# Designing an antibody Fv against a DUF448 protein

The target is a DUF448 domain-containing protein from an Actinomycetes bacterium, possibly just one domain: MKAVRTCIGCRSRDERDLLTRVVLAGNTVVVDSSATAPGRGAWVHPTTDCVKNAISRGGLSRSFRRSGPFDSGGLLAHITTEKVEG

The starting antibody Fv is: VH: QVQLQQSGPRLVRPSQTLSLTCAISGDSITNTDVFWSWIRQSPSRGLEWLGRTFYFQIWLNDYAVSVKSRITVNPDTSRNQFTLQLNSVTPEDTALYYCAREKDLKSGPLSSYFDYWGQGTLVTVSS VL: QSALTQPASVSGSPGQSITISCTGTSSDVVYGNHVNWYQQHPDKAPKVLLYEVSKRPSGVSSRFSGSKSGNTASLTISGLQAEDQADYHCSSFARKEGWVFGGGTKLTVL

Backbone model:
């Protein structure tokens, strides 16, 4: 059985291979492409809807157990790069 | 009162680029609670969502799979408008084109509806 | 597949209730919670009637109601009026495809 995680944007469960792991470095949301970075991680679909909801609807704060605001520019850039390639 | 006013040519030759403009009044194109979409309608395929642009910290786009290799939707913040460009058109792109505002319902992802529509532009793709 | 199937036409007499179905065939349409309904009169843009299966925006009559069972959503129009004669479209959002519309249903008021 493949590993499953809950997306913090849409609250649906999905295979971890279809999700993007993020971690905090300070107040910066960092994309963890290898899913190996230490610390509390959160998982999000690399889509505009799920990333926007994670940022704007408290998904990051709940998952990291910390109030914002967070610097989410790297996560936003990540989904823009992926769409250009697809 | 939000109003969407469309403009653009009504006849386009095959292989050319279809370009339409949607001017917004009564709202700002940078409104972070909405998305700005293009939808078309034809007898053979009915209503077909094409894509959207929206502002959330940066400008973002989503495109329908059927057209994503050919479509660009761009904002123009100085004129409070957004455009559709559809490259390499064929007669199958003949349709009534609408711009629409898509209201974000904040009840969850994928929760939205099109609450304001432009007047529609019938674009014919023909030699 | 992300197609939404609607009957091509339905009819009813003034005062009756009618129901229009919208059935999804795509596994991307998770739980059908994103079903919207639009009314379109001839030569006019569509107008939203229901969102999130059953919710009405301000200004939409309570004669319009919605429900869902399994992968089928339904729009019910009670107390049918001549002005209800129009095309009706369902829509849903598929994560990989975006918004998908049904083929539309023409309602004739007899």
């Amino acid at each position: 059985m493949k590993a499953v995680r809950t997306c913090i944007g849409c609250r649906s469960r999905d295979e971890r291979d279809l999700l993007t792991r993020v971690v905090l470095a300070g107040n910066t949301v960092v994309v963890d492409s290898s899913a190996t970075a230490p610390g509390r991680g959160a998982w999000v679909h690399p889509t505009t809807d799920c990333v926007k909801n994670a940022i704007s609807r408290g998904g990051l704060s709940r998952s990291f157990r910390r109030s914002g605001p967070f610097d989410s520019g790297g996560l936003l850039a990540h989904i823009t790069t992926e769409k250009v390639e697809g | 009162q939000v109003q969407l006013q469309q403009s653009g040519p009504r006849l386009v030759r095959p292989s050319q680029t279809l370009s339409l403009t949607c001017a917004i009044s009564g709202d700002s194109i940078t409104n972070t609670d909405v998305f700005w979409s293009w939808i078309r309608q034809s007898p053979s395929r009915g209503l077909e969502w094409l894509g959207r642009t929206f502002y959330f910290q940066i400008w973002l786009n989503d495109y329908a799979v059927s057209v994503k290799s050919r479509i660009t939707v761009n904002p123009d913040t100085s004129r409070n408008q957004f455009t559709l460009q559809l490259n390499s058109v064929t007669p199958e792109d003949t349709a009534l084109y609408y711009c629409a505002r898509e209201k974000d319902l904040k009840s969850g992802p994928l929760s939205s509806y099109f609450d304001y529509w432009g007047q529609g532009t019938l674009v014919t793709v023909s030699s | 597949q992300s197609a939404l199937t609607q009957p091509a036409s339905v009819s009813g007499s003034p005062g009756q209730s009618i129901t229009i179905s919208c059935t999804g065939t795509s596994s991307d349409v998770v739980y059908g919670n994103h079903v919207n309904w639009y009314q379109q009169h001839p030569d006019k843009a569509p107008k939203v009637l229901l969102y999130e299966v059953s919710k009405r925006p301000s200004g939409v009559s309570s004669r319009f109601s919605g429900s869902k069972s399994g992968n089928t959503a339904s729009l019910t129009i009670s107390g049918l009026q001549a002005e209800d004669q129009a095309d009706y479209h369902c829509s849903s959002f598929a994560r990989k495809e975006g918004w998908v519309f049904g083929g539309g249903t023409k309602l004739t008021v007899l």

The site centers on a target helix carrying T48, D49, K52 and R57, flanked by helical L76 and K83 and by C10, H45 and T47. The heavy chain's CDR-H2 and CDR-H3 loops make most of the starting contacts.

Binder residues are labelled heavy or light, and all others belong to the target. Numbering is sequential along each chain rather than by an antibody scheme. Each round mutates the template, the best design so far. All structures and binding effects here are computed, and none is measured.

## CDR-H2 and its neighboring loops

Round 1. What does heavy L60F/L110P do?

Result: The modelled interface deteriorates. In CDR-H2, heavy F60 keeps leucine's contact with target T48 and also reaches L76, I79 and T80. In CDR-H3, however, proline only grazes D49, where leucine rests, and neighboring loop residues lose contacts with C10 and R57.

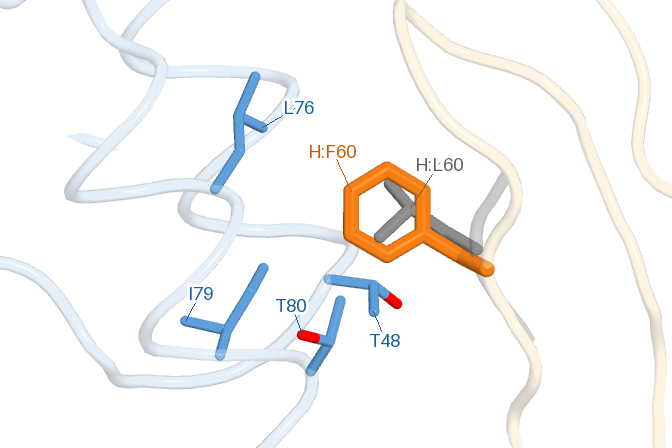
Heavy L60F beside target T48, L76, I79 and T80, with the old side chain gray, the new one orange and target residues blue. Only one of the repeated predictions is pictured each time, with dashes for its possible hydrogen bonds; the text follows the consensus of the predictions, so the two can differ.

Round 2. How does heavy T32V/R52H fare?

Result: It is predicted to weaken binding greatly, and no reliable pose emerges. In the template, heavy T32 in CDR-H1 hardly meets the target, whereas heavy R52 forms a salt bridge with D49. Shorter, mostly uncharged histidine probably cannot replace that bridge, though neither mutation is tested alone.

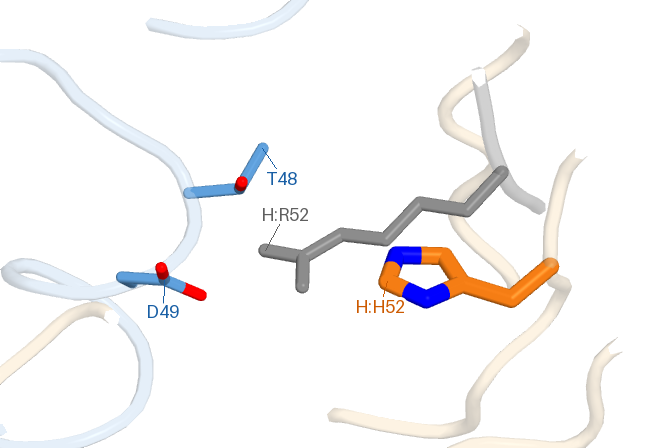
Heavy R52H with target T48 and D49.

Round 3. What about heavy L60F alone?

Result: It is computed to be strongly unfavorable. The ring again extends from T48 to L76, I79 and T80, and heavy F35 gains contact with target K52. These added contacts do not explain the loss.

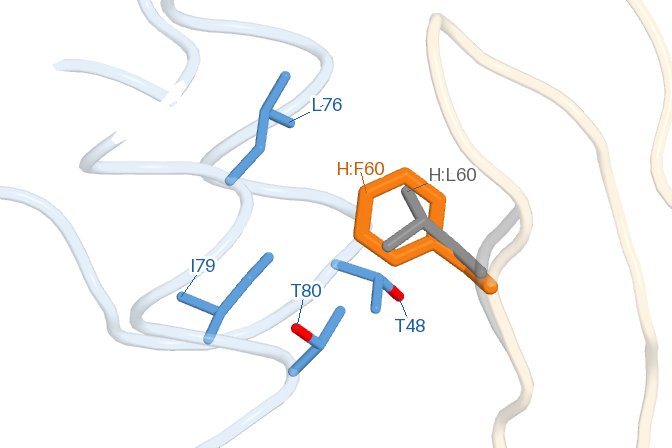
Heavy L60F with target T48, L76, I79 and T80.

Round 4. What follows from heavy F54Y/K106W?

Result: The modelled interface deteriorates sharply, leaving the pose uncertain. In the template, heavy F54 lies against T48, while heavy K106 lies along R57 and makes a backbone hydrogen bond to it. Either the added hydroxyl or the bulky indole may fit poorly.

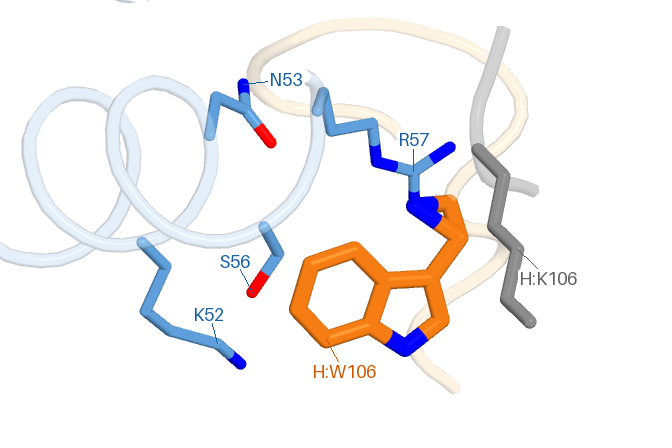
Heavy K106W with target K52, N53, S56 and R57.

Round 5. How does heavy L60T/S107V compare?

Result: The pair is predicted to be highly deleterious, with no dependable pose. Threonine may cover T48 less well than leucine does. Branched valine could also constrain CDR-H3 where serine skims R57.

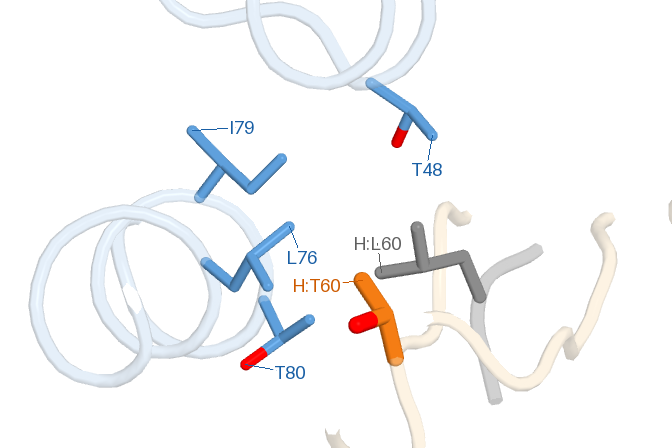
Heavy L60T with target T48, L76, I79 and T80.

Round 6. What happens with heavy T32E/light R95L?

Result: Binding is predicted to weaken greatly, and the Fv cannot be placed reliably. The template's heavy T32 only brushes K52, while light R95 in CDR-L3 rests against H45 and T47. Leucine lacks arginine's reach and polar tip, which may matter on this polar patch.

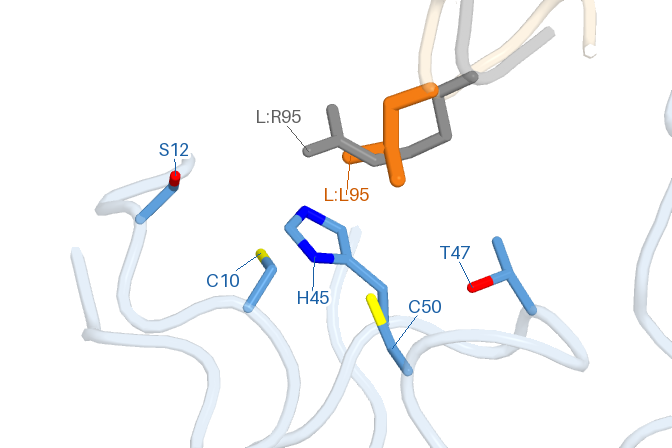
Light R95L with target C10, H45 and T47.

Round 7. What does heavy F54R/S107K do?

Result: It is computed to be very unfavorable, and the pose is unresolved. The pair removes the aromatic ring against T48 and adds positive charge near K52 and R57, so lost packing and repulsion are both plausible causes.

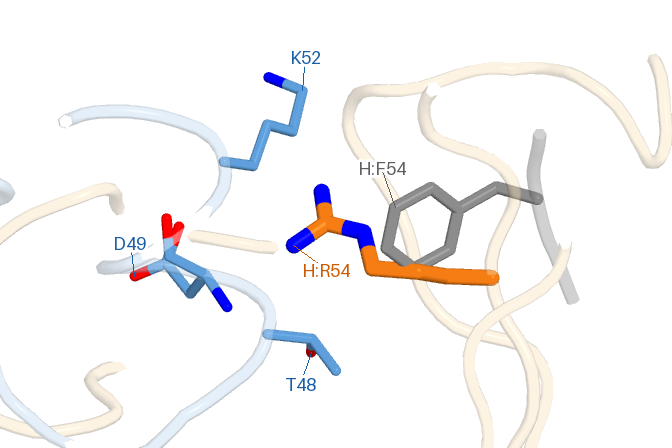
Heavy F54R with target T48, D49 and K52.

## The tip of CDR-H2

Round 8. How does heavy F56L fare?

Result: It is predicted to weaken binding. Phenylalanine spans K52, I55, S56 and L76, but leucine reaches only K52 and I55. New contacts from heavy F35 and heavy Q57 do not compensate, suggesting that the broad ring is useful for bridging the target's helices.

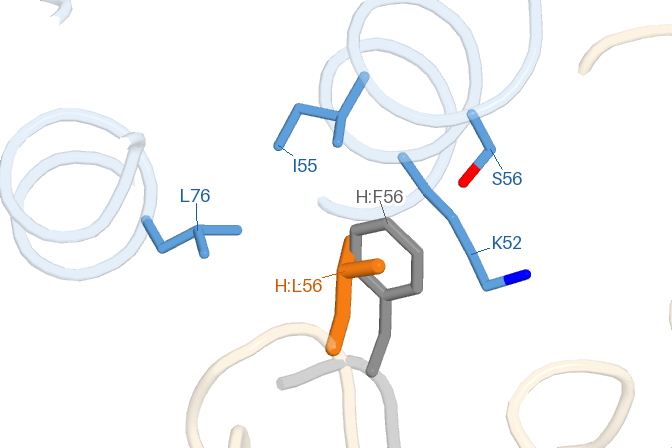
Heavy F56L with target K52, I55, S56 and L76.

Round 9. What about heavy F56I/L110N?

Result: The modelled interface deteriorates severely, with no trustworthy pose. Isoleucine probably shares leucine's limited reach at heavy position 56, and asparagine may disturb the packing of heavy L110 against D49. Their effects cannot be separated.

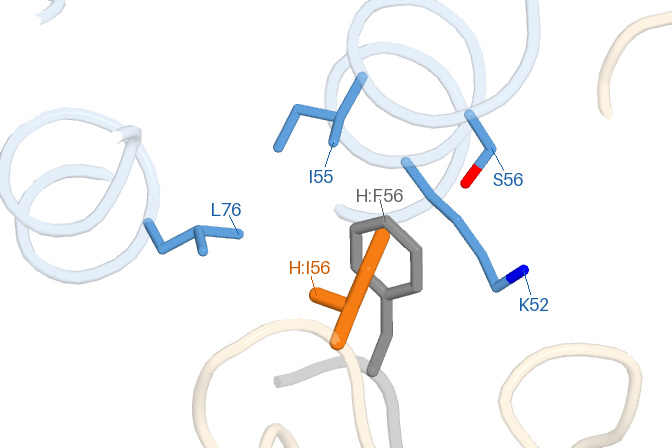
Heavy F56I with target K52, I55, S56 and L76.

## The light chain's CDR-L3

Round 10. What follows from light F93R?

Result: It is predicted to strengthen binding and is carried into the template. Phenylalanine scarcely reaches D49, whereas arginine forms a salt bridge with it. A positive partner alongside heavy R52 plausibly suits this carboxylate, especially with acidic heavy D62 close by.

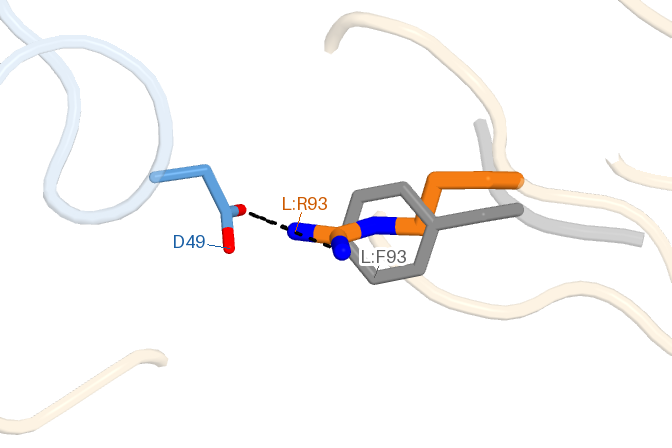
Light F93R with target D49.

## The flanks of CDR-H2 and the polar contacts

Round 11. How does heavy T53D compare?

Result: It is predicted to be neutral and is not kept. Neither residue contacts the target steadily, so the added charge apparently finds no partner there.

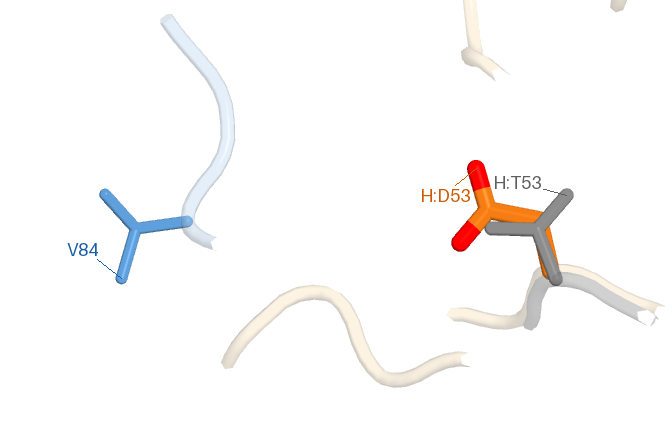
Heavy T53D with target V84.

Round 12. What happens with heavy W59N?

Result: The mutation is computed to be unfavorable. Neither side chain has a lasting target contact, yet heavy T32 loses the backbone hydrogen bond it makes to K52 in this template. Tryptophan may support the shape of the binding loops indirectly.

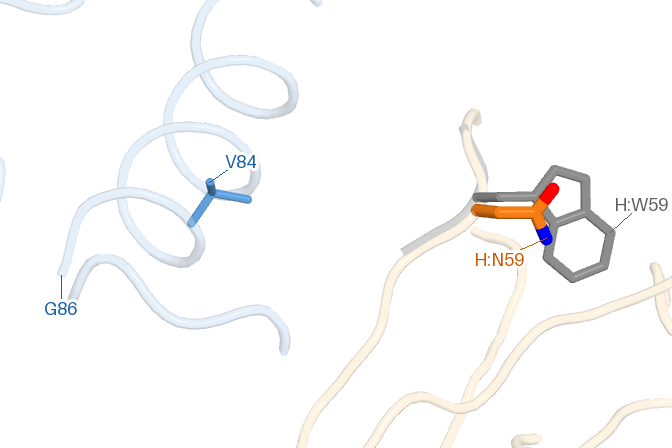
Heavy W59N with target V84 and G86.

Round 13. What does heavy W59N/D104Q do?

Result: It is predicted to be strongly deleterious, more so than heavy W59N alone. Heavy position 59 still makes no steady contact. In CDR-H3, heavy D104 forms salt bridges with K52 and R57, which neutral glutamine replaces with hydrogen bonds and packing. The pose shifts, taking heavy F54 off T48 and heavy F56 off K52 and S56. The negative charge therefore seems to help position the Fv.

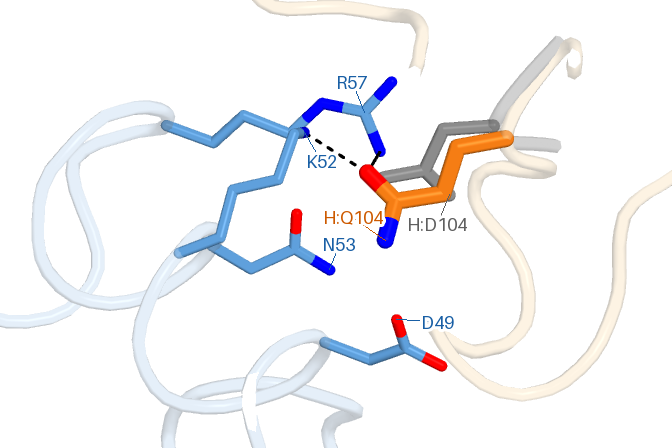
Heavy D104Q with target D49, K52, N53 and R57, the old binder laid onto the new pose.

Round 14. How does heavy N61Y/light R95H fare?

Result: Predicted binding is about unchanged, and the template stays. Heavy position 61 only skirts T48 either way. Histidine trades the salt bridge that light R95 makes here with D14 for packing against C10 and H45 and a hydrogen bond to H45, while heavy F56 leaves L76. Gains and losses may cancel.

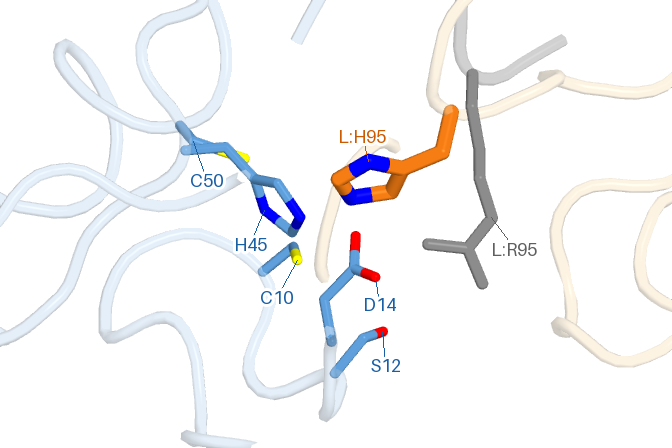
Light R95H with target C10, D14 and H45.

## CDR-H3 and the other heavy loops

Round 15. What about heavy T32E/L110P?

Result: The modelled interface improves, and both mutations enter the template. Heavy E32 keeps the backbone hydrogen bond to K52 and may complement that lysine's charge. Heavy P110 nestles against C10, D49 and N53, where leucine meets only D49. Heavy F35 and heavy K106 gain packing against K52 and R57 respectively, and a backbone hydrogen bond to R57 passes from heavy G108 to heavy S107.

Proline may settle the loop into a closer fit. Both mutations appear earlier in pairs computed to be unfavorable, so partners or template seem to matter, and neither earns sole credit.

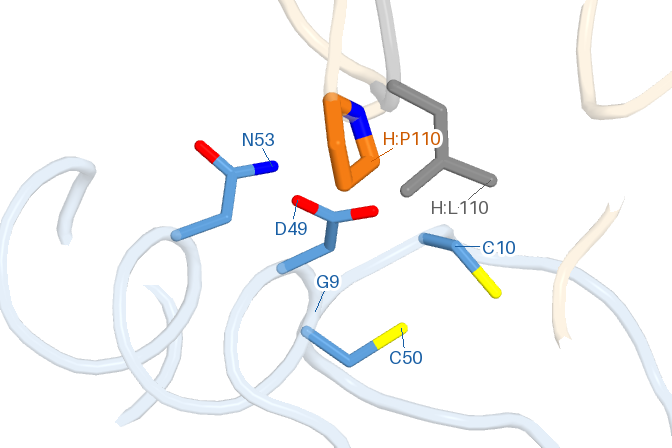
Heavy L110P with target C10, D49 and N53.

Round 16. What does heavy L60F do on this template?

Result: It is predicted to be neutral and is left out. The ring once more adds L76, I79 and T80 to its contact with T48. The penalty of round 3 is gone, for reasons these contacts do not reveal.

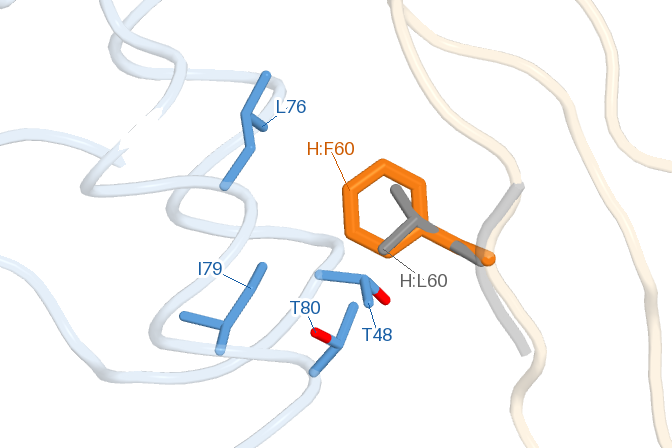
Heavy L60F with target T48, L76, I79 and T80.

Round 17. What follows from heavy G108L?

Result: The modelled interface neither improves nor deteriorates appreciably, so glycine stays. Leucine rests against C10 and R11 but gives up glycine's backbone hydrogen bond to N53. Heavy S107 switches its own bond from R57 to N53, and light R93 adds packing against D49. The exchange appears roughly even.

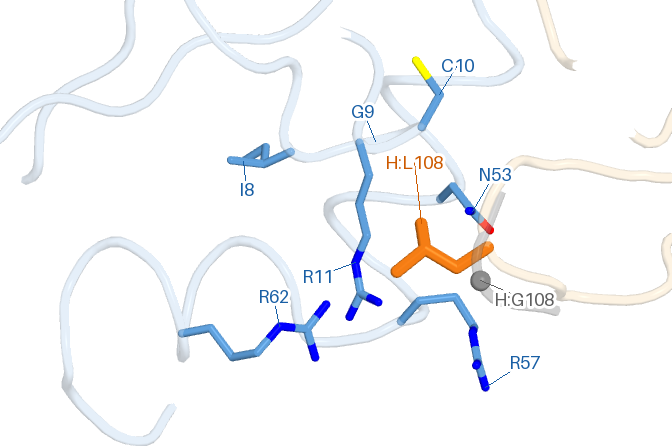
Heavy G108L with target C10, R11, N53 and R57.

## The whole interface

The best design carries heavy T32E/L110P and light F93R, and is predicted to bind far better than the start, with a confidently modelled interface.

Its sequence is: VH: QVQLQQSGPRLVRPSQTLSLTCAISGDSITNEDVFWSWIRQSPSRGLEWLGRTFYFQIWLNDYAVSVKSRITVNPDTSRNQFTLQLNSVTPEDTALYYCAREKDLKSGPPSSYFDYWGQGTLVTVSS VL: QSALTQPASVSGSPGQSITISCTGTSSDVVYGNHVNWYQQHPDKAPKVLLYEVSKRPSGVSSRFSGSKSGNTASLTISGLQAEDQADYHCSSRARKEGWVFGGGTKLTVL

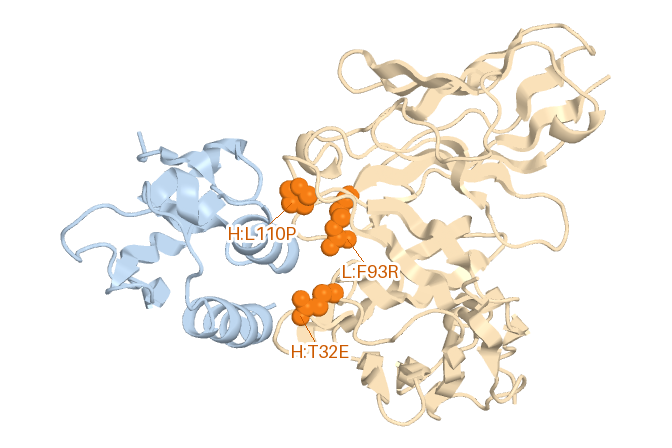
The final complex, with the target pale blue, the binder pale orange and side chains that differ from the start as orange spheres.

The predictions favor matching the charges along the target's central helix: arginines at heavy 52 and light 93 for D49, and aspartate at heavy 104 for K52. They favor phenylalanine at heavy 56 across K52, I55, S56 and L76, with heavy F54 and heavy L60 retained over T48. Proline at heavy 110, facing C10, D49 and N53, is favored together with heavy E32 on the light R93 template. A polar arginine or histidine appears to suit light 95 beside H45.

The predictions argue against shrinking heavy F56, neutralizing heavy D104, or treating heavy W59 as dispensable because it lacks steady target contact. Extra hydrophobic bulk at heavy 60 or heavy 108 touches more of the target but brings no predicted gain.